Student: I want to learn what makes a nanobody suit one face of the P1 head subdomain of SecDF from Rhodothermales. Here are the chains I am starting from.
Target sequence: MPDPAPPPSPDVAPPTDVVLAGEGLVVTVGTESLRLGADAVRAVERIEDAYMGPTLAVVLTDAAAERFAEMTGANVGKQVVVTLDGGVLIALTVQGRITDGQLPVPVGPGGPEDLERRVREAVVAR
Starting nanobody: QVQLVESGGGLVQAEGSLRLSCLVSGDGVGLLFPGWYRQAPGKQREFVARILFNGETYYADSVRGRFTISKDNSKKTLYLQMGSLQPEDTAVYYCRLSYRRPYWGQGTQVTVSS
Which part of the target does the nanobody cover?

Tutor: It covers a face built from β-strands and the loops beside them. Target residues I47, A57, L92, L103 and P104 supply a greasy surface, D49 and D100 add negative charge, and the flexible start of the chain, including M1, D3 and P4, lies along one edge. On the binder, L32, F33 and F53 meet the greasy part, R50 pairs with D49, K71 with D100, and R96 with D3. Numbers simply count along each chain, not by an antibody scheme. Nothing discussed here has been made or tested in a laboratory; the structures are modelled and the effects on binding are predictions.

Student: Trial 1 makes L32→G/N54→L, one substitution in CDR1 and one in CDR2. What happens?

Tutor: The pair is predicted to be strongly damaging, so the starting design remains the current lead. In it, L32 rests against target residues I47, A57, D100, Q102 and P104. N54 touches L92, its side chain hydrogen-bonds to the backbone of T93, and its backbone pairs with that of Q95. The variant has no reliable modelled pose, so its new contacts are unknown. Glycine has no side chain to cover the greasy patch and leucine cannot hydrogen-bond through its side chain, so either change could plausibly hurt.

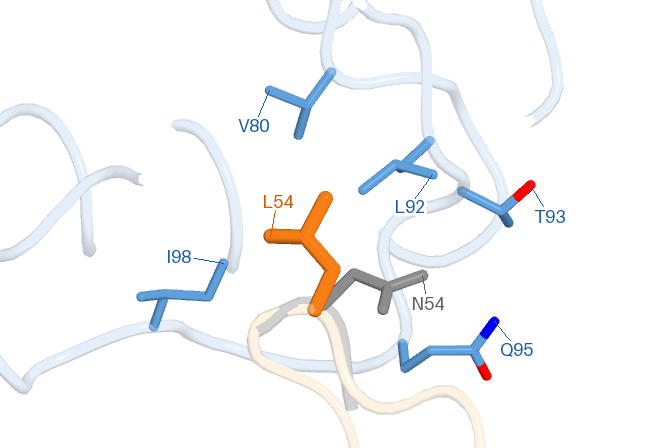
Binder N54→L near target residues V80, L92, T93, Q95 and I98, with the old side chain gray, the new one orange and the target blue. These views use one predicted model apiece and draw its polar contacts as dashes; the discussion ignores those that don't recur across predictions.

Student: Trial 2 takes the starting design and makes F33→I/S98→T, in CDR1 and CDR3. Does the smaller greasy residue cope?

Tutor: Binding is predicted to weaken greatly, and the lead stays put. F33 lies against target I47, D49, M52, T55 and P104; I33 keeps only I47 and M52. T98 still touches D49 and adds I47 and E48, but its hydrogen bond moves from D49 to the backbone of E48. The backbone pairing between Y99 and E48 also disappears. A likely reason is that isoleucine is too small to replace the broad phenylalanine ring, though S98→T may contribute.

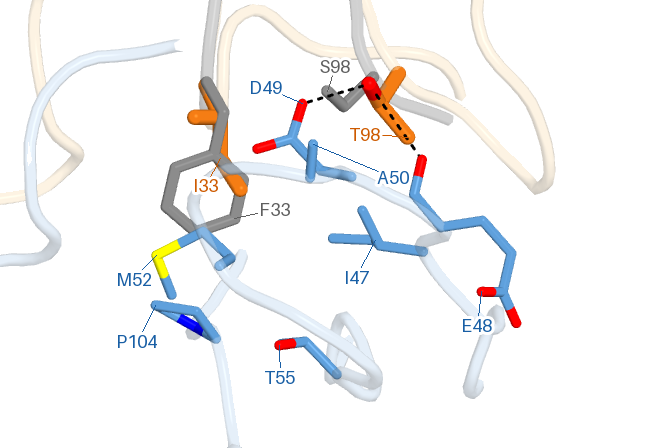
Binder F33→I and S98→T beside target residues I47, E48, D49, A50, M52, T55 and P104.

Student: Trial 3 combines F33→K/N54→S/E56→T. How does that fare?

Tutor: The modelled interface deteriorates sharply, and the lead is unchanged. F33 and N54 have the roles already described, while E56 in CDR2 touches target Q95. No dependable pose is available for the variant. Lysine does put a charge where an aromatic ring met mostly greasy residues, which may be costly, but the three effects cannot be separated.

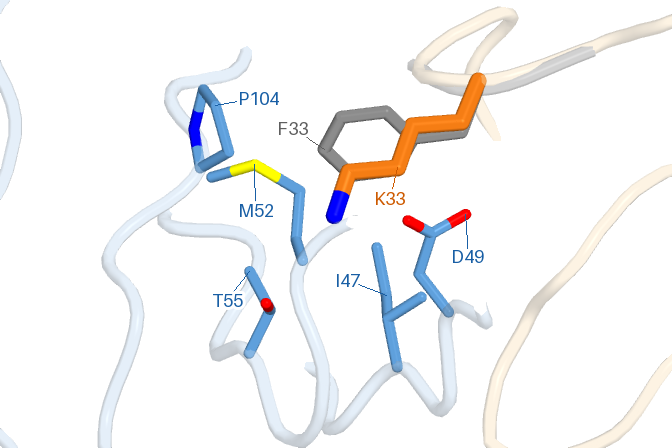
Binder F33→K laid onto the earlier design's pose, near target residues I47, D49, M52, T55 and P104.

Student: In trial 4, the substitutions are F33→P/R96→K. Is that any different?

Tutor: It is predicted to be badly damaging, so nothing carries forward. F33 again loses its ring, and R96, in CDR3, is the residue that forms a salt bridge with target D3. Lysine keeps the positive charge, so the loss of the ring is the more obvious suspect. Without a trustworthy pose, that remains a guess.

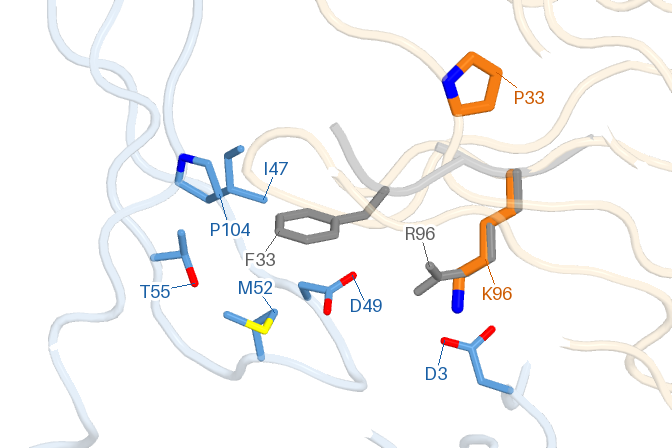
Binder F33→P and R96→K laid onto the earlier design's pose, with target residues D3, I47, D49, M52, T55 and P104.

Student: Trial 5 tries V29→T/R50→N. What does the charged position show?

Tutor: Binding is predicted to weaken, though less drastically than in the trials so far, and the lead stands. V29 only grazes target Q102, and T29 does the same. R50 packs against P7 and Y51 and forms a salt bridge with D49; N50 merely brushes Y51. Binder L52 and Y58 also lose P10, while R100 gains a backbone pairing with R46. Losing the positive charge opposite D49 is the likeliest explanation.

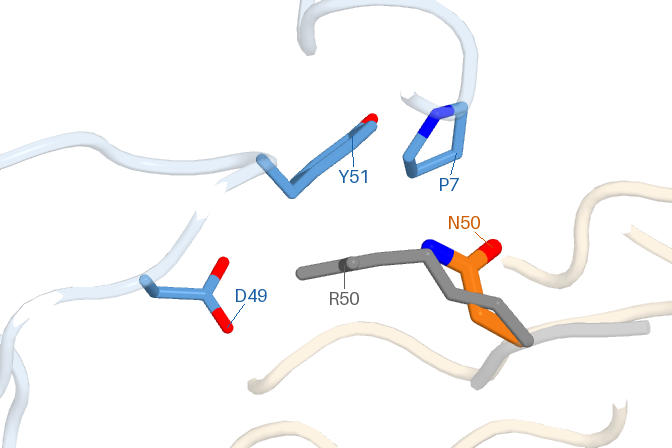
Binder R50→N near target residues P7, D49 and Y51.

Student: Trial 6 makes G30→Q/E56→N/S98→F. Can a large ring replace that small serine?

Tutor: This set is predicted to be severely damaging, and the lead is kept. G30 just grazes target Q102, E56 touches Q95, and S98 contacts and hydrogen-bonds to D49. Phenylalanine is bulky and cannot make that hydrogen bond, a plausible fault, but the variant's pose is unreliable and all three changes arrived together.

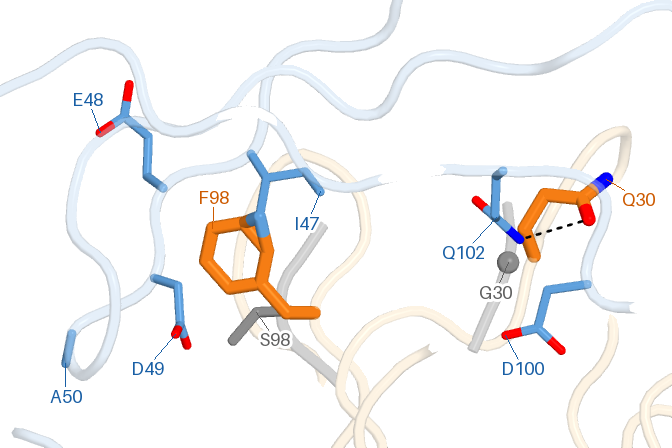
Binder S98→F and G30→Q around target residues I47, E48, D49, A50, D100 and Q102.

Student: Trial 7 returns to position 54 with G28→T/N54→I. What now?

Tutor: The modelled interface is much worse, so the lead holds. G28 has only light contact with target E45 and Q102. N54 is the residue bonded to T93's backbone, and isoleucine's side chain cannot form hydrogen bonds. That may explain the drop, although no credible pose confirms it and G28→T could matter too.

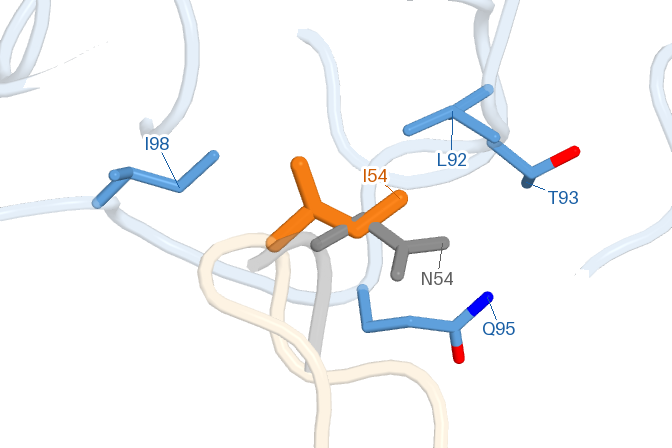
Binder N54→I near target residues L92, T93, Q95 and I98.

Student: Trial 8 pairs L52→M in CDR2 with R101→E in CDR3. What is the verdict?

Tutor: It is predicted to be advantageous, and both substitutions enter the current lead. Binder L52 touches target P10 and Y51; binder M52 keeps Y51 and swaps P10 for the target's own M52. Neither R101 nor E101 has a steady target contact. The contacts change too little to account for the gain, or to say which substitution earns it.

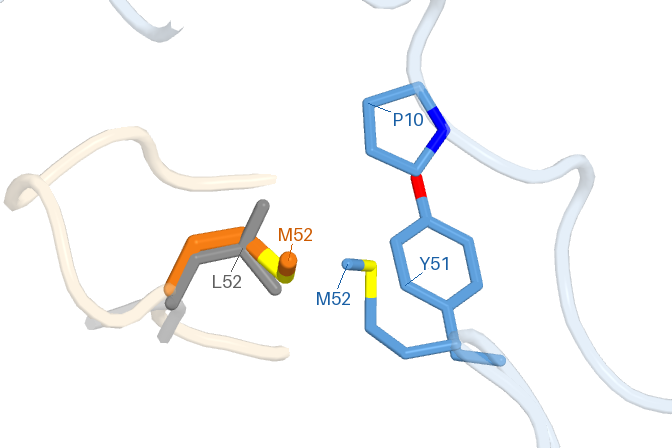
Binder L52→M near target residues P10, Y51 and M52.

Student: From that new lead, trial 9 makes G30→A/L31→Y/F53→Y. Would another aromatic at 53 serve?

Tutor: Binding is predicted to weaken greatly, and the lead remains as it was. Yet Y53 keeps F53's contacts with target L92, I98 and P104 and adds F68 and L103. A30 still grazes Q102, while residue 31 shifts its light touch from D100 to Q102. Nearby, L32 loses D100 and gains I47. Tyrosine's polar hydroxyl may sit poorly among greasy residues, but the contact count alone does not explain so large a loss.

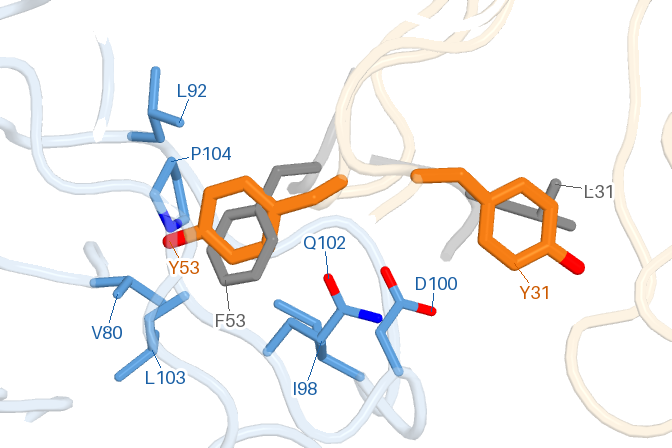
Binder F53→Y and L31→Y near target residues V80, L92, I98, D100, Q102, L103 and P104.

Student: Trial 10 makes L32→I/G55→L/Y99→L. Which way does it go?

Tutor: The modelled interface improves, so all three become part of the lead. I32 keeps P104 but loses A57, D100 and Q102. Y99 gives up its packing and hydrogen bond with target E45, though L99 retains the backbone pairing with E48. Meanwhile L55 packs against G96, which G55 did not reach. That added greasy contact may help, but the trial cannot assign credit.

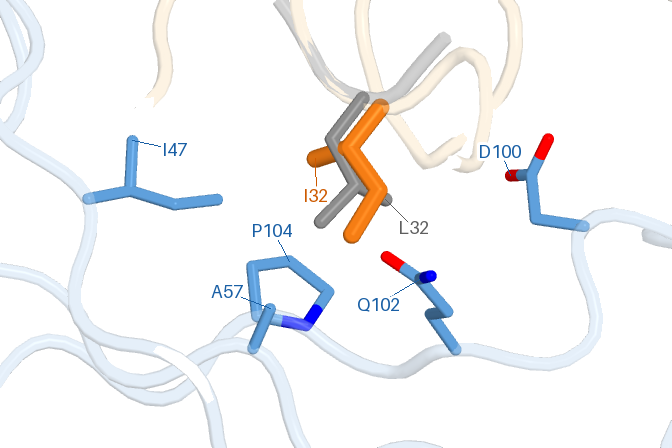
Binder L32→I near target residues I47, A57, D100, Q102 and P104.

Student: Trial 11 puts G28→Y/F53→N into this lead. What does a small polar residue do at 53?

Tutor: The pair is predicted to be very damaging, and the lead is untouched. F53 packs among target F68, V80, I98, L103 and P104, while G28's backbone hydrogen-bonds to Q102. Asparagine is probably too small and polar to fill in for the ring. The variant's pose is unclear, however, and the bulky Y28 may share the blame.

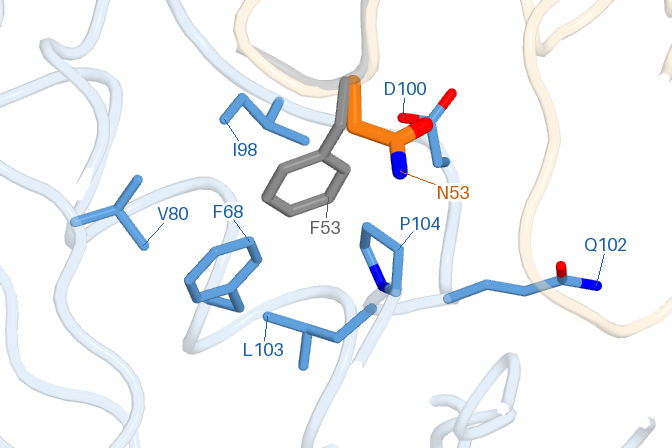
Binder F53→N laid onto the earlier design's pose, near target residues F68, V80, I98, D100, Q102, L103 and P104.

Student: Trial 12 restores leucine with I32→L and adds P34→M, also in CDR1. Does this matter?

Tutor: It is predicted to strengthen binding, and both substitutions join the lead. L32 recovers target A57, D100 and Q102 while keeping P104. Neither P34 nor M34 contacts the target steadily. Leucine's fuller coverage offers a reasonable explanation, but M34 could act indirectly.

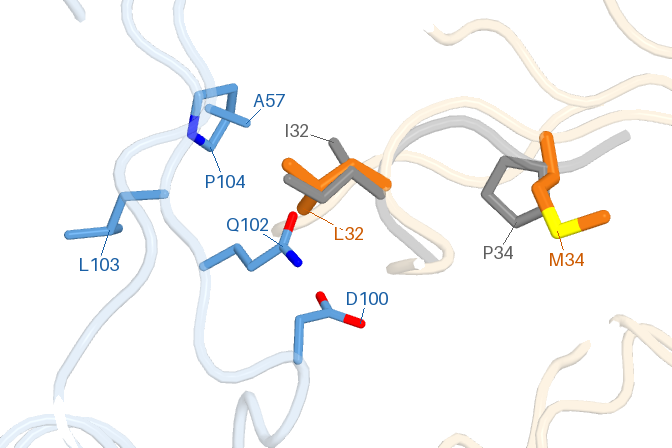
Binder I32→L and P34→M near target residues A57, D100, Q102, L103 and P104.

Student: Trial 13 is F53→E/R96→K. Can we learn more about each position?

Tutor: Binding is predicted to fall steeply, so the lead stays. E53 keeps only P104, losing V80, L92, I98 and L103, whereas K96 still forms the salt bridge with D3. This points to the acidic side chain in a greasy site as the main problem, without strictly isolating it.

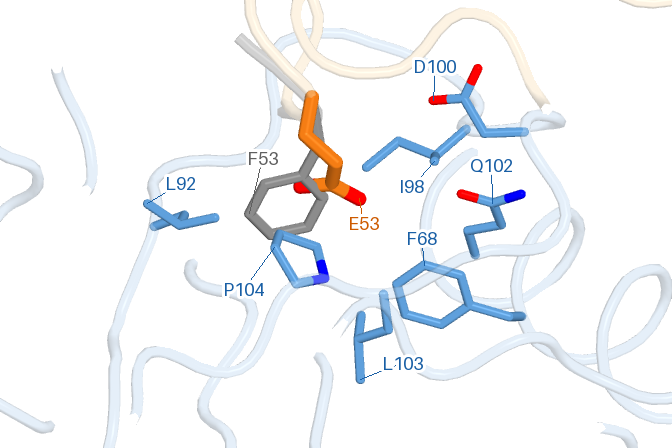
Binder F53→E near target residues F68, L92, I98, D100, Q102, L103 and P104.

Student: Trial 14 goes back on two earlier changes with L32→I/M52→L. Is there a penalty?

Tutor: The pair is predicted to be tolerated, with essentially no change, and the lead keeps L32 and M52. I32 holds D100 and Q102 and trades A57 and P104 for L103. Binder residue 52 touches the target only lightly either way. S98 loses D49, but G28's backbone gains a hydrogen bond to Q102, so gains and losses may roughly cancel.

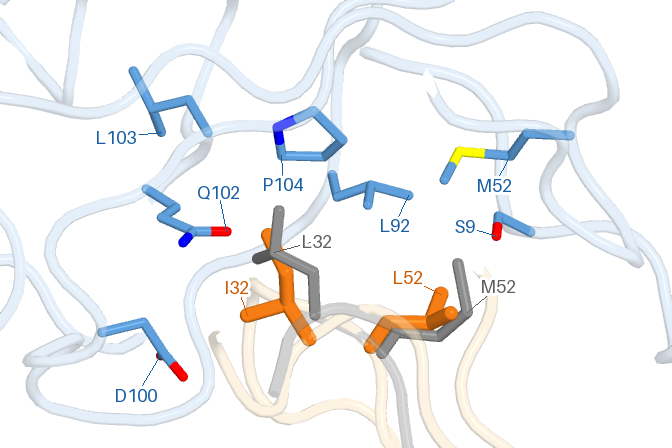
Binder L32→I and M52→L near target residues S9, M52, L92, D100, Q102, L103 and P104.

Student: Trial 15 makes F33→M/L99→F/R100→M. Can methionine stand in for the ring?

Tutor: This trio is predicted to be highly damaging, and the lead is retained. M33 keeps target D49 and M52 but loses I47, T55 and P104. F99 gains I47 without the backbone pairing to E48, and M100 loses R100's light contacts with R46, I47 and E48. Methionine's narrower side chain probably covers less than the ring, though the other two changes cloud the matter.

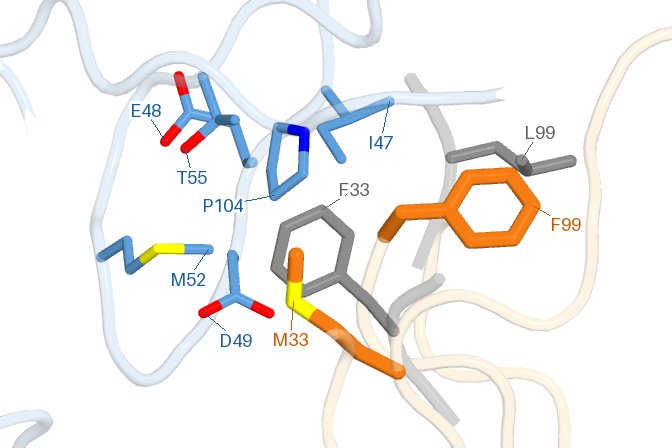
Binder F33→M and L99→F near target residues I47, E48, D49, M52, T55 and P104.

Student: And trial 16, L32→G/M52→F?

Tutor: The modelled interface deteriorates badly; the lead does not change. G32 only grazes D100, giving up A57, Q102 and P104. F52 gains P10 and L92 and contacts target M52, yet F33 loses D49, M52 and T55. The missing leucine side chain is a likely cause, but F52 may also disturb its surroundings.

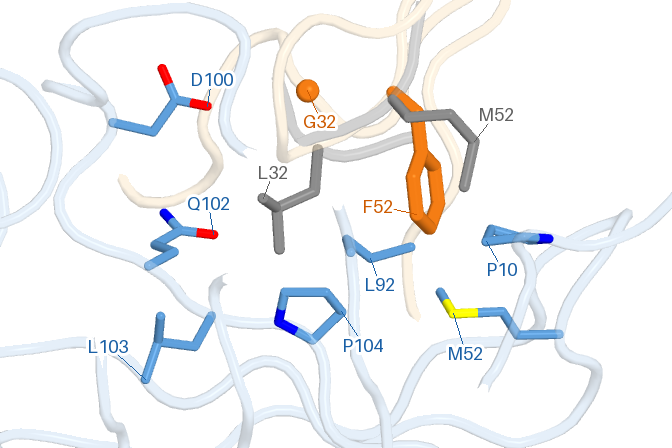
Binder L32→G and M52→F near target residues P10, M52, L92, D100, Q102, L103 and P104.

Student: So which design finishes on top?

Tutor: The lead from trial 12, which carries P34→M, L52→M, G55→L, Y99→L and R101→E. Its predicted binding is far better than the starting design's.
Final nanobody: QVQLVESGGGLVQAEGSLRLSCLVSGDGVGLLFMGWYRQAPGKQREFVARIMFNLETYYADSVRGRFTISKDNSKKTLYLQMGSLQPEDTAVYYCRLSLREPYWGQGTQVTVSS

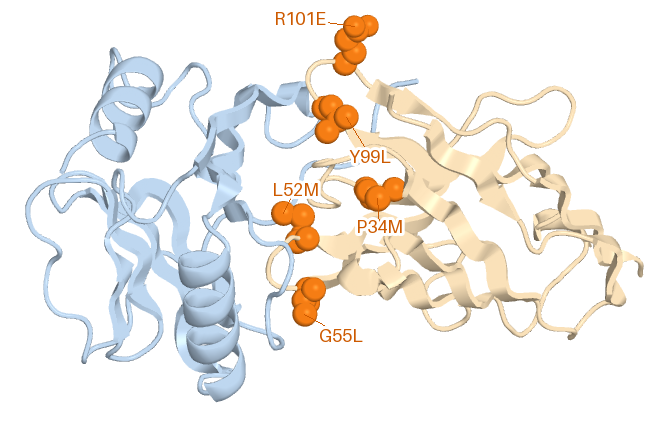
The whole final complex, with the target pale blue, the binder pale orange and the side chains that differ from the start shown as orange spheres.

Student: What, then, does this target want from a binder?

Tutor: The predictions favor phenylalanine at 33 and 53, facing the greasy surface around I47, P104, L92 and I98. Every replacement tried at either position came in a much worse set, including tyrosine at 53. They also favor a greasy side chain at 32: leucine is in the final design, isoleucine appears tolerable, and glycine accompanied two large losses. At 54, keep asparagine, which can bond to T93's backbone; leucine, serine and isoleucine all came in failing sets. Positive charge suits 50, opposite D49, and 96, opposite D3, where lysine can keep the salt bridge. A small polar serine at 98 looks sensible beside D49. Position 52 accepts leucine or methionine, and leucines at 55 and 99 belong to a favorable set. Avoid charge or lost bulk at the greasy positions, and remember that these substitutions were always tested in combination, so each lesson is a strong hint, not an isolated proof.